The target is the S1 motif domain of exoribonuclease 2 from Xenorhabdus bovienii.

Target sequence: DKTFSAEIVDITRGGLRIRLVDNGAIAFVPGSFLHAVRDELQCSQETGSVLIKGEAVHRLNDIINVRIEEVRMETRNIVARPV

Starting minibinder sequence: MSIREKAEIFLSRYPKDRYGEALSDAVDFAAESVSGELIDEEIGPLTTKRLGTEFVITIAELANERLQ

Backbone model:
């Protein structure tokens, strides 16, 4: 139940790539963890923003707090959830 | 051997300036250990996805502690 500070280092159609600030680990935040209604969520790599209902809620290089949700063994990814 | 003890052994194999590599390698280690592809004599197996996840989380926590 530990919380990590993370920098958003990439915004992709599927979610956020983040780097845990204190240790350098790379993790992923799926878009479904950002907002439940997919049609209301826009992850724009071009503008470096996450929009929910047209309002920017995250931007590239923002620091957010996350918990590690799981490690996806098939894709070798750390999956994190904003808290 | 507890997950924390296993994590301490794993992280001890890396100098502090390579802890980013350690976390990446820990994910690979967990995946291979859970699948049964990897047997580490010192650390032993991680038999479930839950234990593998706990291992990686613990390493991330230890890395933060040791870098501070």
């Amino acid at each position: 139940d530990k919380t990590f500070s993370a920098e958003i280092v990439d915004i992709t159609r599927g979610g956020l790539r983040i780097r845990l600030v204190d240790n350098g680990a790379i993790a992923f935040v799926p878009g479904s963890f950002l907002h439940a209604v997919r049609d209301e969520l826009q992850c724009s790599q071009e503008t470096g923003s996450v929009l929910i209902k047209g309002e920017a809620v995250h931007r590239l290089n923002d620091i957010i707090n996350v918990r590690i949700e799981e490690v996806r063994m098939e894709t070798r990814n750390i999956v994190a959830r904003p808290v | 051997m507890s997950i924390r003890e296993k994590a301490e052994i794993f992280l001890s194999r890396y100098p502090k300036d390579r802890y980013g590599e350690a976390l990446s390698d820990a994910v690979d280690f967990a995946a291979e250990s859970v699948s049964g592809e990897l047997i580490d004599e010192e650390i032993g197996p991680l038999t479930t996805k839950r234990l593998g996840t706990e291992f990686v989380i613990t390493i991330a926590e230890l890395a933060n502690e040791r870098l501070q």

All structures here are predicted, and every effect on binding is a computational judgement of the modelled interface rather than a measurement.

## Design 1: Glu32 to Gly

The starting binder serves as the first template, the best design so far. Its Glu32, in helix 2, forms a salt bridge with target Arg76. Changing it to Gly reduces predicted binding. Glycine hardly reaches the arginine, so the lost charge pair is a likely cause, perhaps along with glycine's poor support of helices.

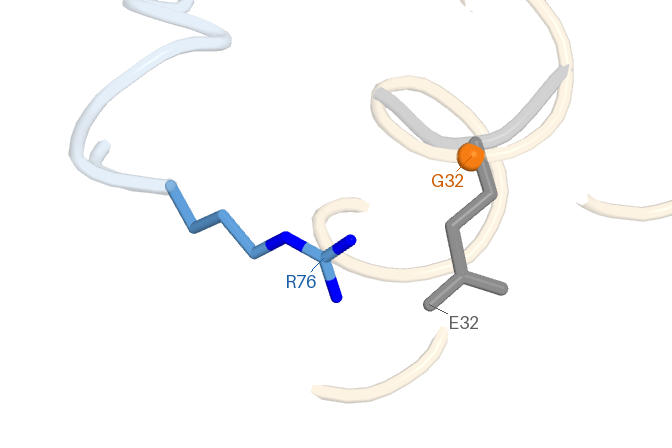
Binder Glu32 to Gly beside target Arg76, with the old side chain in gray, the new in orange and target residues in blue. Throughout, dashed lines are the polar contacts of just the one model drawn; the description keeps to bonds found in a majority of the models.

## Design 2: Ile57 to Tyr

Binder Ile57, in helix 3, rests against target Ile68. With Tyr here, the design is predicted to bind much worse. The tyrosine still meets Ile68 and hydrogen bonds to target Asp1 and Lys2, but binder Thr53 loses its contact with target Glu70 and its hydrogen bond to the Val71 backbone. The larger ring may disturb how the helix sits.

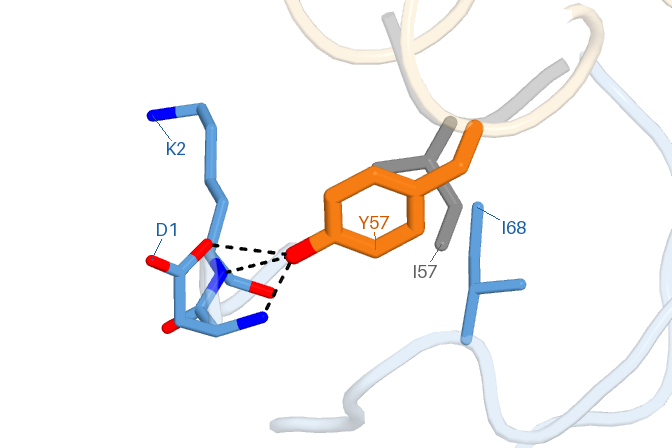
Ile57 to Tyr, with target Asp1, Lys2 and Ile68.

## Design 3: Gln68 to Arg

Gln68, the binder's last residue, has no stable contact with the target. Changing it to Arg leaves predicted binding essentially unchanged. The arginine finds no lasting partner either, and the change is not kept.

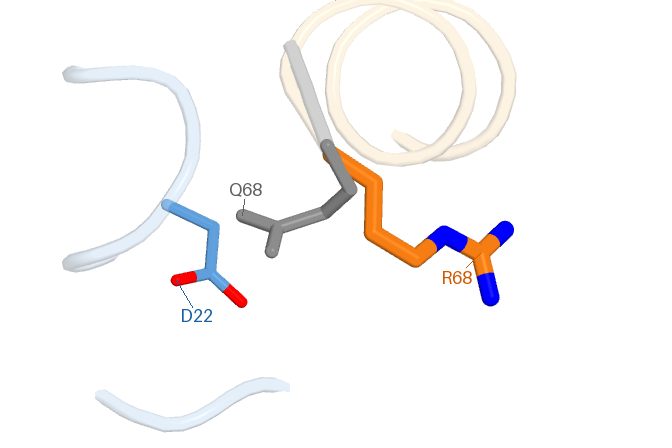
Gln68 to Arg, with target Asp22.

## Design 4: Ala31 to Asp and Thr53 to Asn

Binder Ala31 lies against target Met73 and Arg76, while Thr53 touches Glu70 and Val71 and hydrogen bonds to the latter's backbone. Changing them to Asp and Asn, respectively, sharply reduces predicted affinity. No reliable binding arrangement emerges. A charge beside the methionine or a disrupted hydrogen bond could be responsible, but the two cannot be separated.

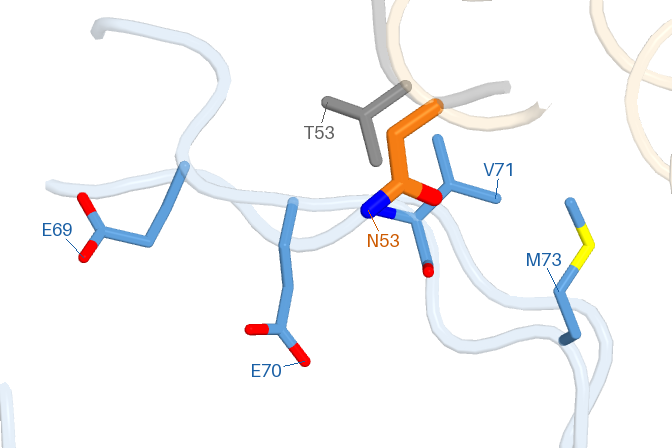
Thr53 to Asn, with target Glu69, Glu70, Val71 and Met73.

## Design 5: Ile9 to Ala and Ala30 to Thr

Binder Ile9, in helix 1, makes no persistent target contact, and Ala30, in helix 2, touches target Met73. With Ala at 9 and Thr at 30, predicted binding is improved, and this becomes the template. Ala9 stays out of the interface, Thr30 keeps the Met73 contact, and binder Lys49 now meets Met73 too. Closer packing around the methionine is plausible, although neither change is tested alone.

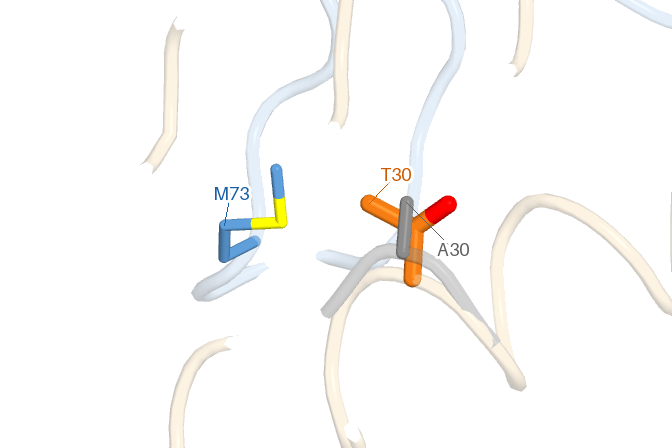
Ala30 to Thr, with target Met73.

## Design 6: Ala60 to Glu

Binder Ala60, in helix 3, sits against target Phe4, and its backbone hydrogen bonds to Asn23. Changing it to Glu makes the modelled interaction far weaker. The binder has no dependable placement, probably because a long, charged side chain fits poorly in the space beside the aromatic ring.

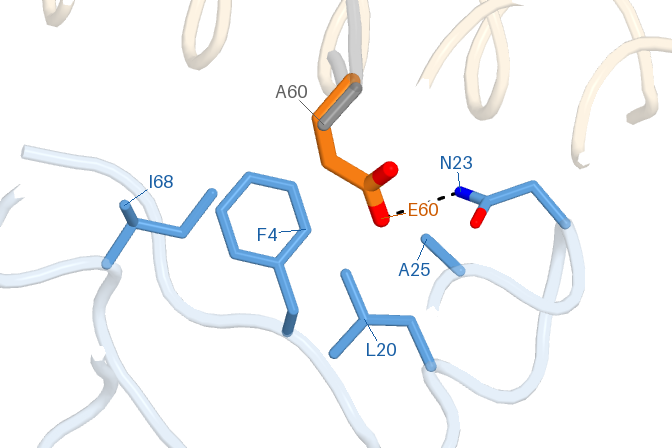
Ala60 to Glu, with target Phe4, Leu20, Asn23, Ala25 and Ile68.

## Design 7: Lys49 to Tyr

Binder Lys49, in helix 3, lies along target Met73 and forms a salt bridge with Glu74. A change to Tyr is predicted to diminish binding greatly. The complex can no longer be modelled with confidence. Lysine's flexible carbon chain and charged tip seem to suit this mixed nonpolar and acidic patch in a way that a neutral ring does not.

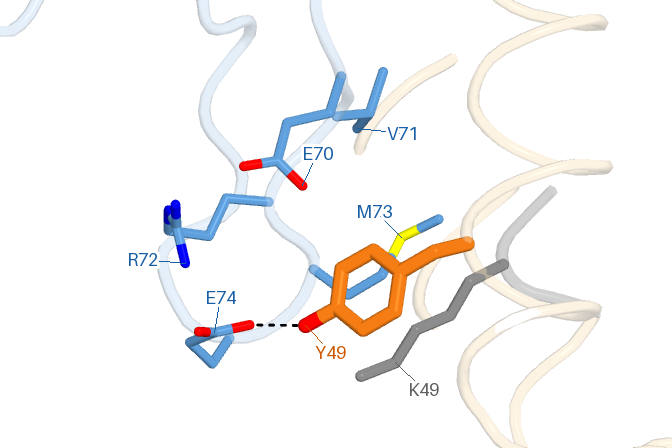
Lys49 to Tyr, with target Glu70, Val71, Arg72, Met73 and Glu74.

## Design 8: Ala60 to Gly

Binder Ala60, the partner of target Phe4 and Asn23, now changes to Gly. Predicted affinity decreases steeply. Glycine only grazes both residues, although binder Leu23 gains a contact with Asn23. Taken with the Glu result, this suggests that alanine's methyl group fills a small space while keeping the helix firm.

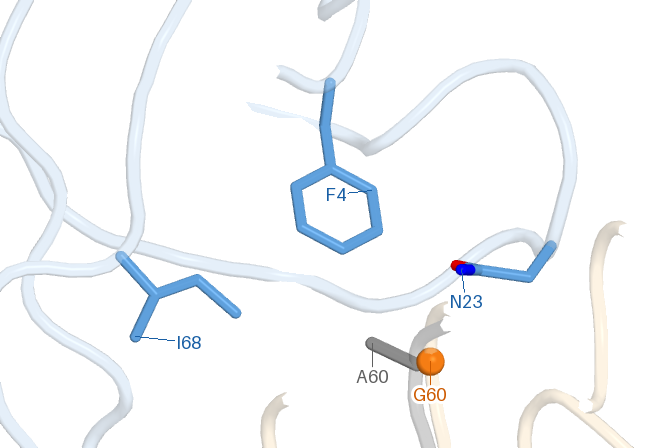
Ala60 to Gly, with target Phe4, Asn23 and Ile68.

## Design 9: Leu67 to Ile

Binder Leu67, at the end of helix 3, leans on target Asn23. Its change to Ile gives a design predicted to bind far worse. Isoleucine retains the contact, but the hydrogen bond from the binder's Ala60 backbone to Asn23 disappears. Side-chain shape may matter here for holding the asparagine in position.

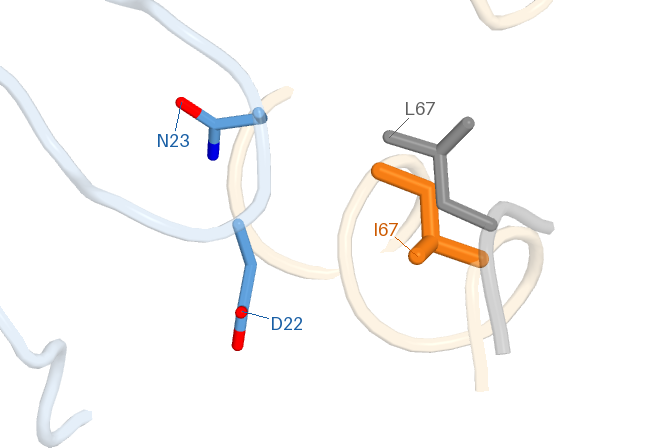
Leu67 to Ile, with target Asp22 and Asn23.

## Design 10: Ala31 to Thr and Lys49 to Ala

Binder Ala31 touches target Met73 and Arg76, and Lys49 engages Met73 and Glu74. With Thr at 31 and Ala at 49, predicted binding is greatly reduced. Thr31 keeps both neighbours, but Ala49 has no salt bridge and scarcely reaches Met73, and the binder shifts on the target. Losing the lysine is a likely contributor, though the threonine may also play a part.

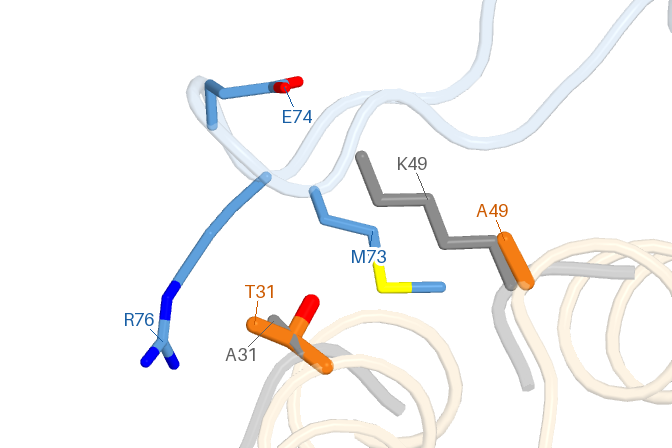
Ala31 to Thr and Lys49 to Ala, with target Met73, Glu74 and Arg76.

## Design 11: Asn64 to Asp

Binder Asn64, in helix 3, contacts target Phe4 and hydrogen bonds to Asn23. When it changes to Asp, the modelled interaction gets stronger, and the change enters the template. The similarly shaped aspartate preserves both contacts and also lies against target Lys2, forming a salt bridge. That attraction apparently outweighs any repulsion from nearby target Asp22.

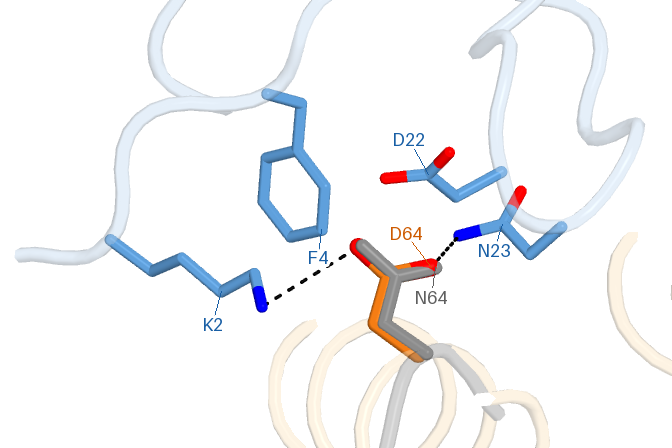
Asn64 to Asp, with target Lys2, Phe4, Asp22 and Asn23.

## Design 12: Tyr19 to Phe and Asp64 to Gln

Binder Tyr19 only brushes target Asn23, whereas Asp64 engages Lys2, Phe4 and Asn23. Changing them to Phe and Gln, respectively, causes a large decrease in predicted affinity. Phe19 remains marginal, Gln64 keeps only the Phe4 contact, and binder Ala60 loses its hydrogen bond to Asn23. The missing polar interactions point toward position 64, without excluding an effect at 19.

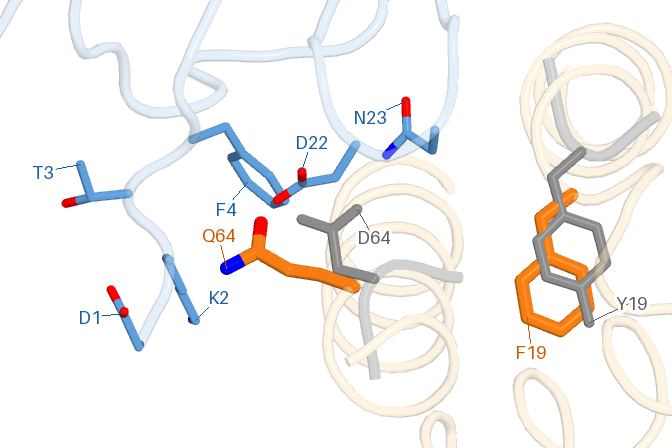
Asp64 to Gln and Tyr19 to Phe, with target Asp1, Lys2, Thr3, Phe4, Asp22 and Asn23.

## Design 13: Gly20 to Asn and Ala31 to Met

Binder Gly20, in helix 2, shares a backbone hydrogen bond with target Asn23, and Ala31 adjoins Met73 and Arg76. With Asn at 20 and Met at 31, the modelled interaction gets much weaker. Asn20 touches target Gly24 but lacks the backbone bond. Met31 retains its neighbours, while the salt bridge between binder Glu32 and Arg76 is lost. Either larger side chain could be crowding the interface.

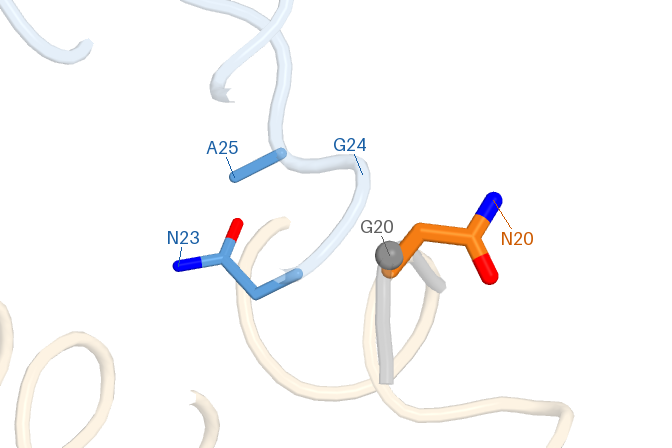
Gly20 to Asn, with target Asn23, Gly24 and Ala25.

## Design 14: Gly20 to Ala

Binder Gly20, whose backbone bonds to that of target Asn23, changes on its own to Ala. This is predicted to boost binding and is carried into the template. Alanine keeps the hydrogen bond and adds contact with target Gly24. A methyl group seems small enough to add packing without separating the backbones, and may also steady the helix.

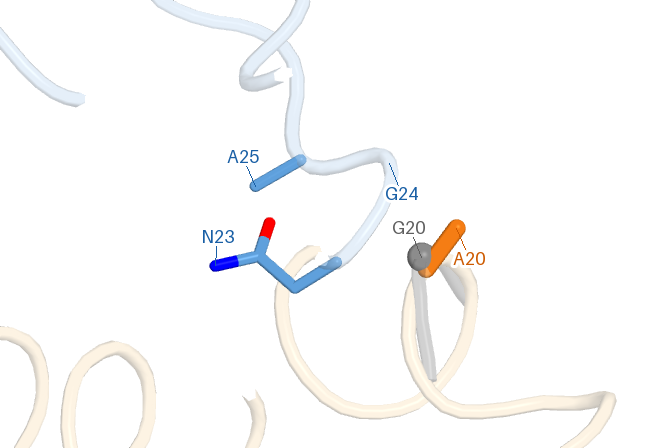
Gly20 to Ala, with target Asn23, Gly24 and Ala25.

## Design 15: Leu23 to Met and Leu67 to Trp

Binder Leu23 covers target Ala25, and Leu67 touches target Asn23. Changing them to Met and Trp, respectively, reduces predicted binding severely. Met23 reaches both Ala25 and Asn23, Trp67 trades Asn23 for Asp22, and binder Lys49 gains a salt bridge to target Glu74. These contacts do not clearly explain the loss, though Design 9 suggests that position 67 is sensitive to shape.

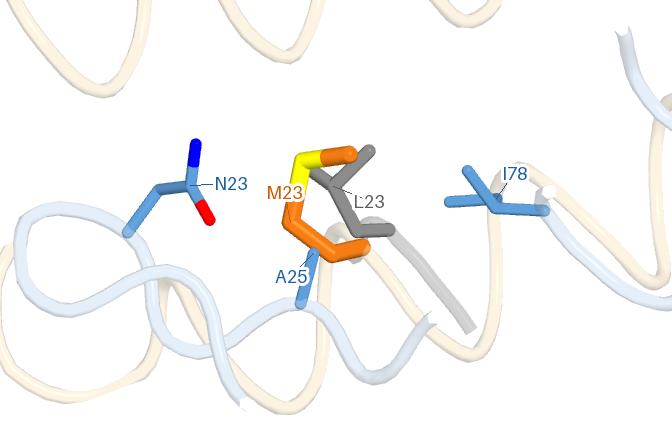
Leu23 to Met, with target Asn23, Ala25 and Ile78.

## Design 16: Leu23 to Lys and Lys49 to Phe

Binder Leu23 rests on target Ala25, while Lys49 touches Met73 and, in this template, pairs with Glu70. The design with Lys at 23 and Phe at 49 is predicted to bind much worse. Its position on the target is uncertain. Placing a charge on a nonpolar patch and removing a salt bridge could both contribute, and the aromatic ring at 49 recalls Design 7.

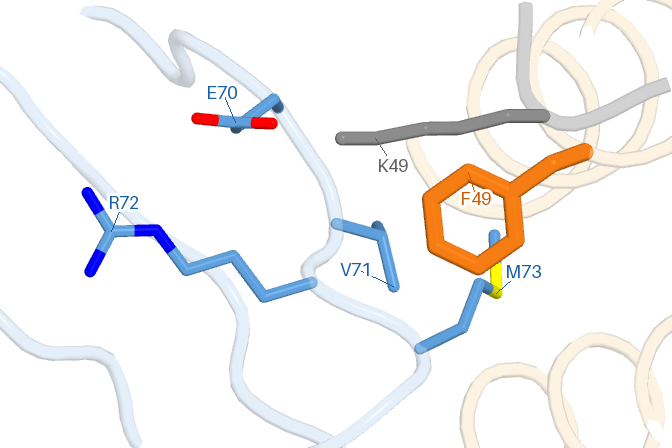
Lys49 to Phe, laid onto the template's pose, with target Glu70, Val71, Arg72 and Met73.

## Design 17: Asp28 to Gln

Binder Asp28, in helix 2, forms a salt bridge with target Arg76. With Gln instead, predicted binding is about the same, and the template stands. Glutamine lies against Arg76 and hydrogen bonds to it, while binder Glu37 gains a salt bridge to that arginine. Binder Val27 and Val34 also pick up target Asn77 and Met73, respectively. These additions may offset the lost charge pair.

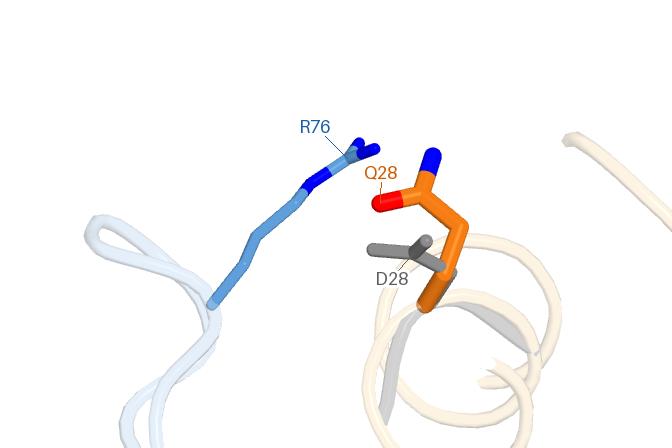
Asp28 to Gln, with target Arg76.

## What the predictions favor

The best binder overall is Design 14, which is predicted to bind far better than the starting one. It carries Ile9 to Ala, Gly20 to Ala, Ala30 to Thr and Asn64 to Asp.

Final sequence: MSIREKAEAFLSRYPKDRYAEALSDAVDFTAESVSGELIDEEIGPLTTKRLGTEFVITIAELADERLQ

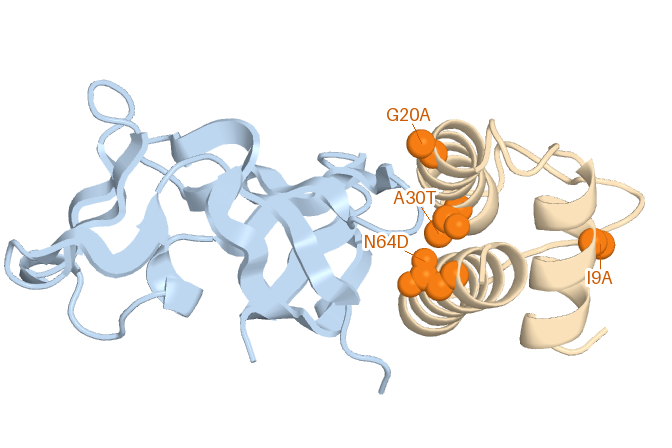
The final complex, with the target in pale blue, the binder in pale orange and side chains that differ from the start as orange spheres.

Binder helices 2 and 3 carry the modelled interface. Around target Phe4, Asn23 and Gly24, the predictions favor a close fit, with alanine at binder positions 20 and 60, leucine at 67 and the hydrogen bonds to Asn23 intact. Binder Leu23, Val27, Val56 and Ile57 supply aliphatic cover for target Ala25, Ile68, Val71 and Ile78, and Thr53 bonds to the Val71 backbone. Thr30 and Ala31 adjoin target Met73. Of this packing group, only Ile57 is tested alone.

The favored charges are Asp64 facing target Lys2, Glu32 facing Arg76 and Lys49 near Glu70 or Glu74. Position 28 accepts either an acid or a neutral hydrogen-bonding side chain, and the terminal position 68 appears to matter little.

The predictions argue against glycine at binder positions 32 and 60, glutamate at 60, aromatic rings at 49 and 57, and even the modest change to isoleucine at 67. Larger residues at 31 and replacements of Leu23 or Thr53 also warrant caution, though that evidence comes only from paired changes.